The target is a HigA family addiction module antidote protein from Lactobacillaceae.

Target sequence: MRKIPTTKIGEVLTDEFMKPLGISEDSLATKLNIPTDKVKSILQDNLVITPDLSARLGRLFGVSRNYFLKLQEDIIRRKTTDQL

Starting antibody Fv, numbered sequentially along each chain: VH: EVQLVQSGAEVKKPGESLKISCKGSGYGIFYQWVGWVRQMPGKGLEWMGVIAPFDSNIRYSPSFQGQVTISADKSISTAYLQWSSLKASDTAMYYCARELFFNQGGRKDAIIYVWGKGTTVTVSS VL: QSVLTQPPSASGTPGQRVTISCSGSSSKFGDGPFYWYQQLPGTAPKLFIYRDNKRPSGVPDRFSGSKSGTSASLAISGLRSEDEADYYCAAWDDSLEELVFGTGTKVTVL

The predicted pose of the binder on its target:
Amino acid sequence: MRKIPTTKIGEVLTDEFMKPLGISEDSLATKLNIPTDKVKSILQDNLVITPDLSARLGRLFGVSRNYFLKLQEDIIRRKTTDQL
Amino acid sequence: EVQLVQSGAEVKKPGESLKISCKGSGYGIFYQWVGWVRQMPGKGLEWMGVIAPFDSNIRYSPSFQGQVTISADKSISTAYLQWSSLKASDTAMYYCARELFFNQGGRKDAIIYVWGKGTTVTVSS
Amino acid sequence: QSVLTQPPSASGTPGQRVTISCSGSSSKFGDGPFYWYQQLPGTAPKLFIYRDNKRPSGVPDRFSGSKSGTSASLAISGLRSEDEADYYCAAWDDSLEELVFGTGTKVTVL
Repeated sequence: MRKIPTTKIGEVLTDEFMKPLGISEDSLATKLNIPTDKVKSILQDNLVITPDLSARLGRLFGVSRNYFLKLQEDIIRRKTTDQL
Repeated sequence: EVQLVQSGAEVKKPGESLKISCKGSGYGIFYQWVGWVRQMPGKGLEWMGVIAPFDSNIRYSPSFQGQVTISADKSISTAYLQWSSLKASDTAMYYCARELFFNQGGRKDAIIYVWGKGTTVTVSS
Repeated sequence: QSVLTQPPSASGTPGQRVTISCSGSSSKFGDGPFYWYQQLPGTAPKLFIYRDNKRPSGVPDRFSGSKSGTSASLAISGLRSEDEADYYCAAWDDSLEELVFGTGTKVTVL
């Protein structure tokens, strides 16, 4: 069994949330009520997920308000641990 | 391709306990909702419930609340379905599946988009 | 309890169009979306239609979905032998907070 591979929050959001639901970047921006450029930055891992954005994403995807904050923290932690 | 690996077939007697597993590859089921679906022989699909292991959130169908236990071990990316005392009527195929919820203008999207291959459970004297 | 009713069977010859209905209580399902799953003999189900009328990547466009009120419909145009399977609709029951599968339809290719 291989160890859990390093990943990015933009890949998780794209592959595990958006693609299965057929959600585009523009559609996500509209549903989150934020600019499309901000969505693009999040998906490219160029923007940190804030508590407010995590709450909006959680409401949208039916998970807790802190889910995406915890996801972001966990991904960062796994990258650091993976180097050991 | 195979993203959910379920434990092997089980043959049990009434009254015995059982815990079957569903393991995801890669980061597995850790970041996703994992549902369980029963299919009794020759019958349709029955949603049993769902767990979000990362969020420690569990929801049961009212028909299965108190009948089974859904749990997960985040450290090994594995979800479980468990009976404390099996009945003959528990004989079925059990699928684990990746689920996703989405709220769109007051409409709830509940989607199962990846299915395991299933675990056959046979309970007979 | 909550039920999504489908005809038990449907059939056609190769090339024909087959339509499968799915209906439920408006009080349980409201105007929420419907989903369709294909289950080939001896295999796990597979998502074929989501949000009433959308297809995941890899599902042929001869499969189409539609919805009117609390009734949904799956249509298979250009029926092929590989379409012989069980088909289940699904919808979320918001009052009980559970996913409900339809009673299932066996499609036979004659």

All structures and binding effects here are computed rather than measured, so they could be mistaken.

Round 1 tries heavy-chain F30Y in CDR-H1, and the prediction places it level with the starting design. Either ring rests against target D74, and the added hydroxyl finds no partner. A salt bridge appears between heavy-chain D55 and target K70 without improving the result, so the starting design stays as the template.

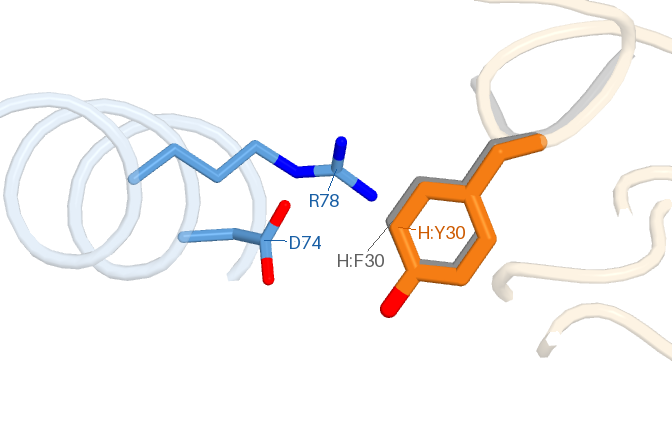
Heavy-chain F30Y near target D74 and R78, with the old side chain gray, the new one orange and target residues blue. Throughout, dashed lines are the polar contacts of just the one model drawn; only those that persist from model to model count as bonds in the text.

Round 2 makes heavy-chain F102V in CDR-H3, and the modelled interaction is undermined. The phenylalanine lies against target L21, I23, K31, L60 and F61, a mostly hydrophobic patch. Valine only grazes target L60, F61 and G62, probably because it is too short to cover that surface. F102 stays.

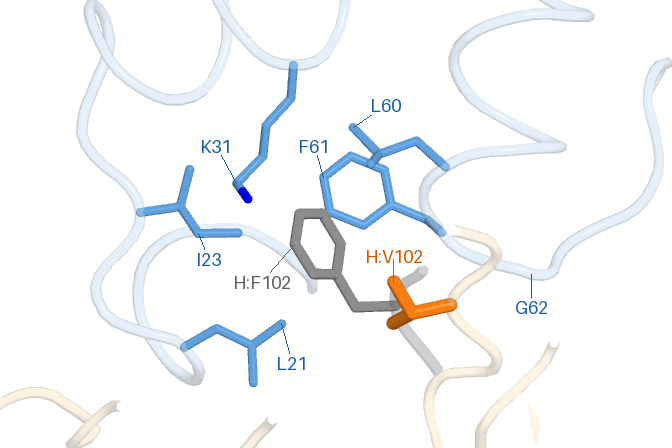
Heavy-chain F102V with target L21, I23, K31, L60, F61 and G62.

Under round 3's heavy-chain L100F, also in CDR-H3, predicted affinity goes down. The ring keeps leucine's contacts with target F17, P20 and L21 and adds E16, but light-chain R51 loses its hydrogen bond to the target L21 backbone and CDR-H1 loses some packing. The extra bulk may displace its neighbours, and the substitution is dropped.

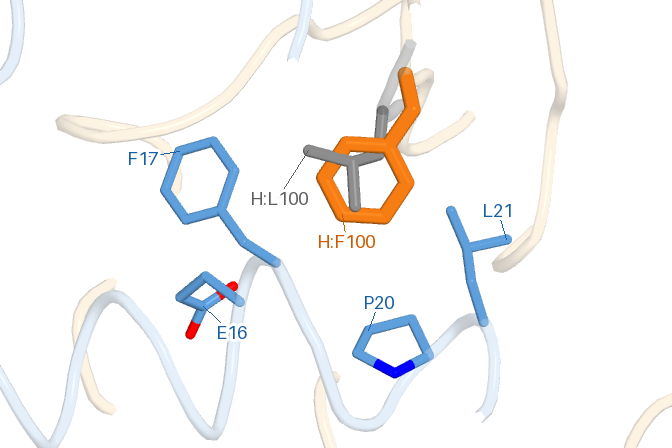
Heavy-chain L100F with target E16, F17, P20 and L21.

Round 4 pairs heavy-chain W33T in CDR-H1 with F54Q in CDR-H2, and the model flags a possible affinity loss. Threonine hardly reaches target V63, which tryptophan packed against. Glutamine keeps target Y67 and K70 but gives up L71 and D74. Losing aromatic surface is a plausible cause, though the two effects can't be separated. Neither is kept.

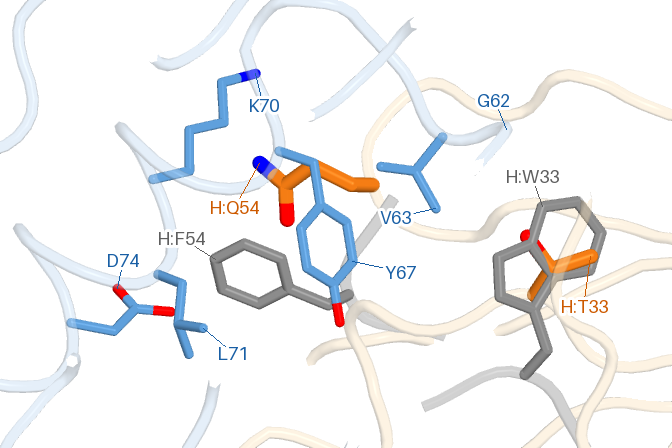
Heavy-chain W33T and F54Q with target V63, Y67, K70, L71 and D74.

Following round 5's heavy-chain L100Y and light-chain R51V in CDR-L2, the complex shows impaired predicted binding. Tyrosine hydrogen-bonds to target E16 but abandons leucine's hydrophobic partners, while valine cannot replace arginine's bond to the target L21 backbone. The pose shifts, and heavy-chain F102 comes off target I23 and L60. This fits a crowding problem at heavy-chain 100, but either substitution could be responsible, and both are discarded.

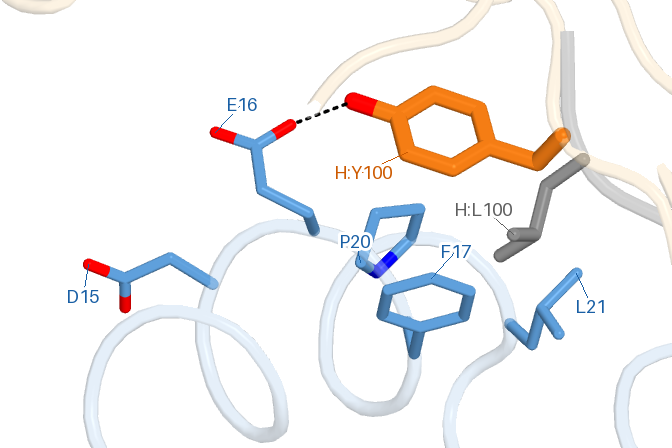
Heavy-chain L100Y with target D15, E16, F17, P20 and L21.

Round 6 is heavy-chain Q32G in CDR-H1, and with it, binding is predicted to improve. Glutamine hydrogen-bonds to both the side chain and backbone of target E16, whereas glycine merely brushes target Y67. The salt bridge from heavy-chain D55 to target K70 returns, but it brought no gain in round 1, so the contacts don't readily explain this result. Perhaps glycine lets the loop settle more comfortably. This variant becomes the template.

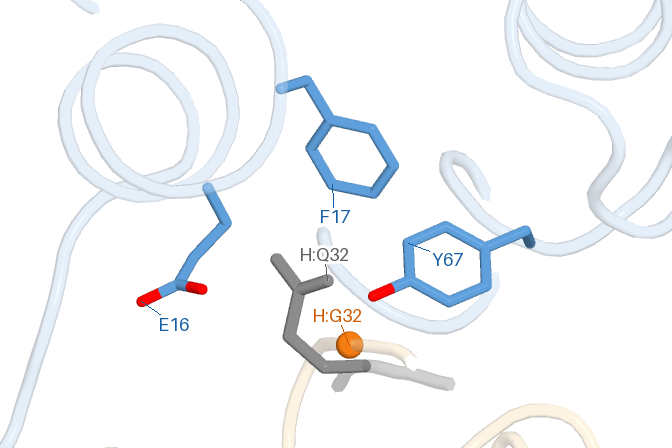
Heavy-chain Q32G with target E16, F17 and Y67.

Round 7 combines heavy-chain F30W and G32D in CDR-H1, and the prediction puts the pair far below the template. Beforehand, F30 leans on target R78 and G32 is hardly in contact. Afterwards, the model cannot place the binder reliably, so there are no new contacts to read. Aspartate might repel target E16, or tryptophan might not fit, but both are guesses. The template stands.

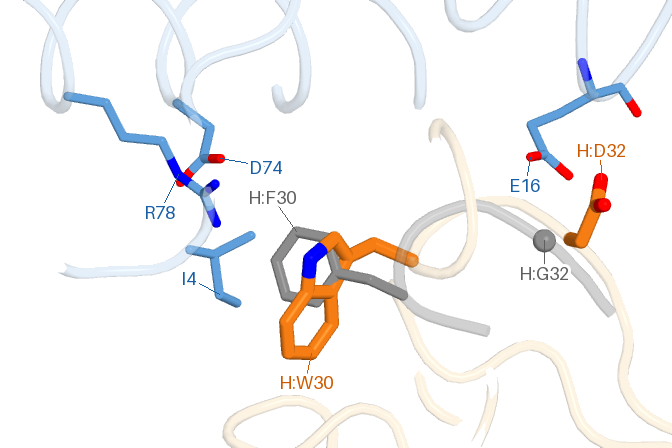
Heavy-chain F30W and G32D, overlaid on the template's pose, with target I4, E16, D74 and R78.

Round 8 makes heavy-chain D55G in CDR-H2, which weakens the computed interaction. Aspartate hydrogen-bonds to the side chain and backbone of target S64, packs on Y67 and pairs with K70. Glycine keeps none of this, and heavy-chain F30, W33 and F54 each lose a contact too. The carboxylate seems to anchor this side of the interface, and it is retained.

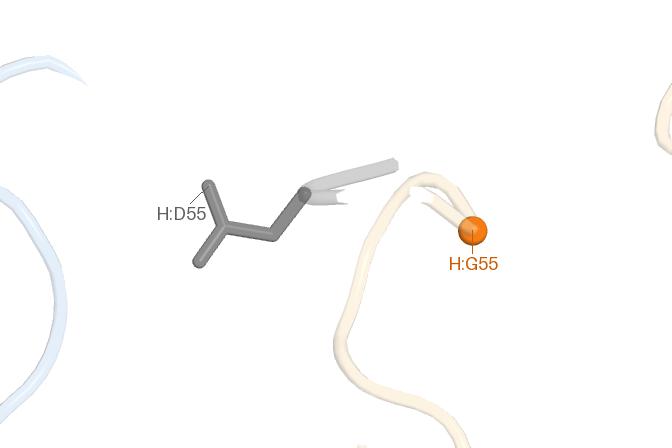
Heavy-chain D55G, with the template laid onto the variant's pose and no target residue close enough to draw.

Under round 9's heavy-chain L100M, predicted affinity holds steady. Methionine keeps target F17 and L21 and lets go of P20. A flexible hydrophobic chain near leucine's size apparently fits more easily than a ring, but it offers no advantage and isn't adopted.

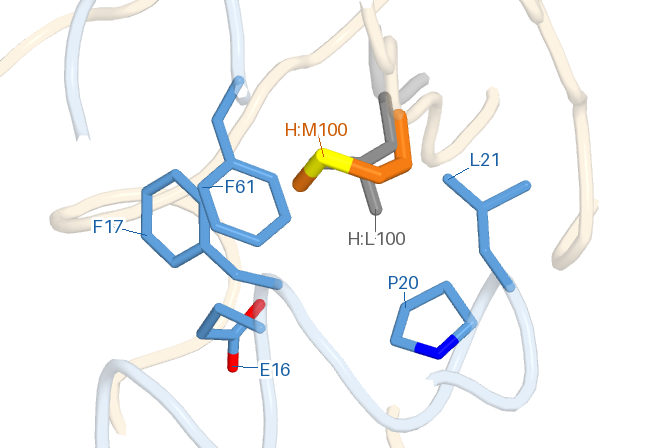
Heavy-chain L100M with target E16, F17, P20, L21 and F61.

Round 10 tests light-chain Y50E in the framework, flagged as probably neutral for predicted affinity. Tyrosine packs on target L21, while glutamate only skims P20. The ring's contribution looks small, since even a charged replacement is tolerated. The template is unchanged.

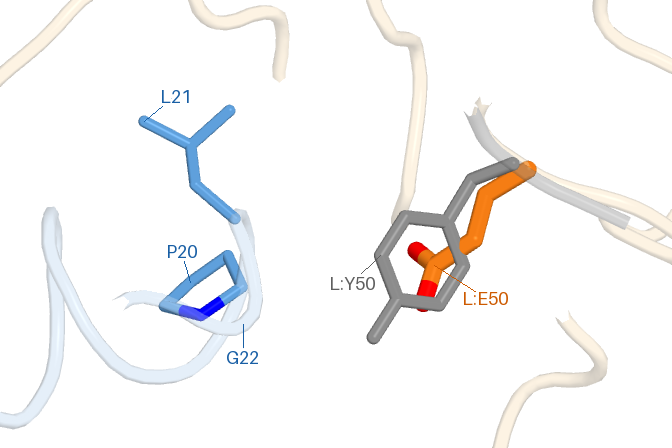
Light-chain Y50E with target P20, L21 and G22.

Following heavy-chain Y113D in CDR-H3, round 11 shows essentially unchanged modelled binding. Aspartate loses most of tyrosine's contact with target P20, but heavy-chain R98 now packs there and may compensate. Y113 stays.

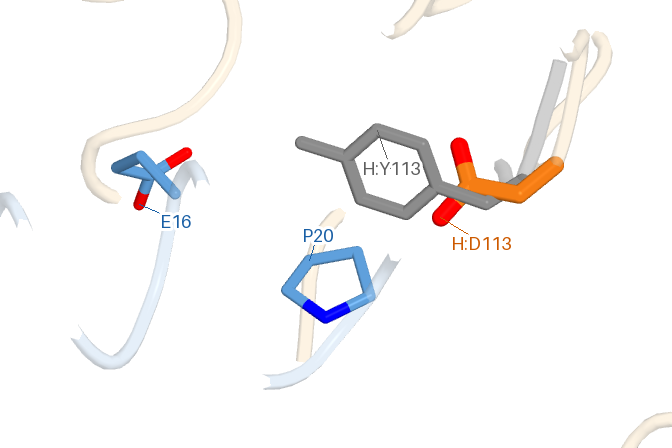
Heavy-chain Y113D with target E16 and P20.

If round 12's heavy-chain Q104D in CDR-H3 and light-chain D94N in CDR-L3 were made together, binding would be expected to improve. Glutamine only grazes target K31, whereas aspartate forms a salt bridge with it, and heavy-chain F102 regains its packing on that lysine. Backbone hydrogen bonds to target R59 and L21 are lost elsewhere. Light-chain 94 has no lasting target contact in either form, so the charge pair is the likelier explanation, although neither substitution is tested alone. Both enter the template.

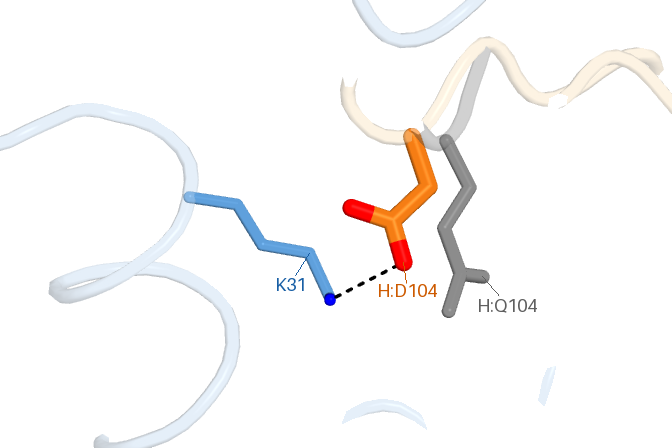
Heavy-chain Q104D with target K31.

Round 13 tries heavy-chain L100A, and the prediction ranks it above the template. Alanine gives up target F17 but still touches P20 and L21, and heavy-chain I111 now packs on both. Heavy-chain D55 adds target V63, while heavy-chain F102 leaves target L21. With methionine neutral and both aromatic variants worse, the inference is that a small side chain here lets the surrounding loop sit closer. A100 is carried forward.

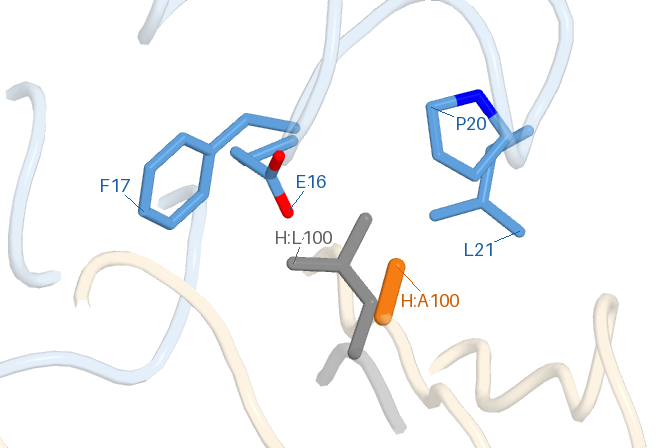
Heavy-chain L100A with target E16, F17, P20 and L21.

Round 14 brings heavy-chain Y31W in CDR-H1 together with D55N in CDR-H2, and the predicted interaction is severely undermined. Tryptophan still packs on target V12 and L71, but loses tyrosine's hydrogen bonds to D74 and R78 and the backbone-mediated bond with Y67. Asparagine keeps a hydrogen bond to target S64 but loses the one to its backbone and, being uncharged, the K70 salt bridge. Two polar networks erode at once, so the blame can't be apportioned. Both substitutions are dropped.

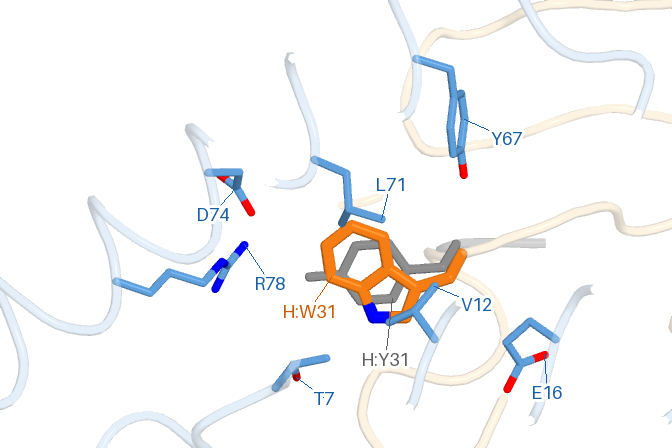
Heavy-chain Y31W with target T7, V12, E16, Y67, L71, D74 and R78.

Under round 15's heavy-chain F102W, computed affinity stays about the same. Tryptophan preserves the contacts with target I23, K31, L60 and F61 and also reaches L28. Set beside the valine result, this suggests the patch needs a large side chain and phenylalanine is already enough. F102 remains.

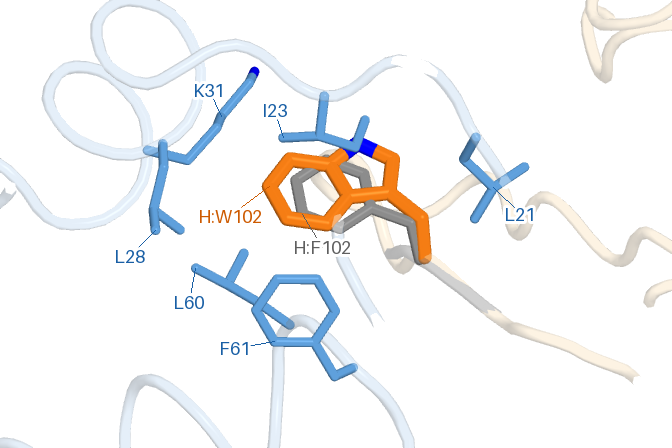
Heavy-chain F102W with target L21, I23, L28, K31, L60 and F61.

Round 16 tests heavy-chain I29L in CDR-H1, and the model flags no real change in affinity. Neither isomer makes a stable contact with the target, which probably explains the indifference. The template keeps I29.

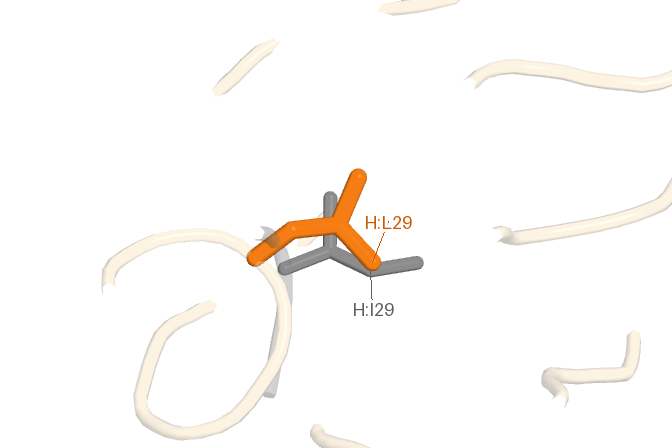
Heavy-chain I29L, with no target residue close enough to draw.

The best design overall is the round 13 template, carrying heavy-chain Q32G, L100A and Q104D plus light-chain D94N. It is predicted to bind far better than the starting design, and its interface is modelled with confidence.

Final sequence: VH: EVQLVQSGAEVKKPGESLKISCKGSGYGIFYGWVGWVRQMPGKGLEWMGVIAPFDSNIRYSPSFQGQVTISADKSISTAYLQWSSLKASDTAMYYCAREAFFNDGGRKDAIIYVWGKGTTVTVSS VL: QSVLTQPPSASGTPGQRVTISCSGSSSKFGDGPFYWYQQLPGTAPKLFIYRDNKRPSGVPDRFSGSKSGTSASLAISGLRSEDEADYYCAAWDNSLEELVFGTGTKVTVL

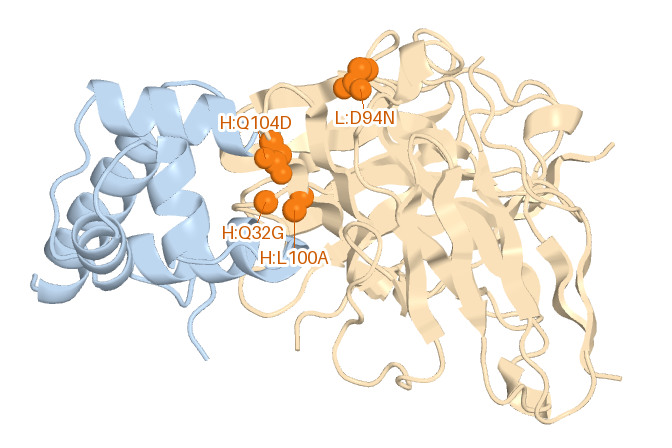
The final complex, with the target pale blue, the binder pale orange and the side chains that differ from the start as orange spheres.

For this target, the predictions favor a large aromatic at heavy-chain 102, covering target I23, L60 and F61, and an aspartate at heavy-chain 55, engaging target S64 and K70. Paired substitutions give less direct support for tyrosine at heavy-chain 31, bonding to target D74 and R78, for aromatics at heavy-chain 33 and 54, against target V63 and the Y67/L71 surface, and for an acid at heavy-chain 104, facing target K31. Heavy-chain R98 pairs with target E16 in the final model but is never varied.

The predictions also favor small residues in two places: glycine at heavy-chain 32 and alanine at heavy-chain 100, beside target P20 and L21. Heavy-chain 29 and 113 and light-chain 50 tolerate the replacements tried. They argue against a ring at heavy-chain 100, a short side chain at 102, removing the carboxylate at 55, and combining W30 with D32 in that chain. An added contact is no guarantee of better predicted binding here, and removing one can help.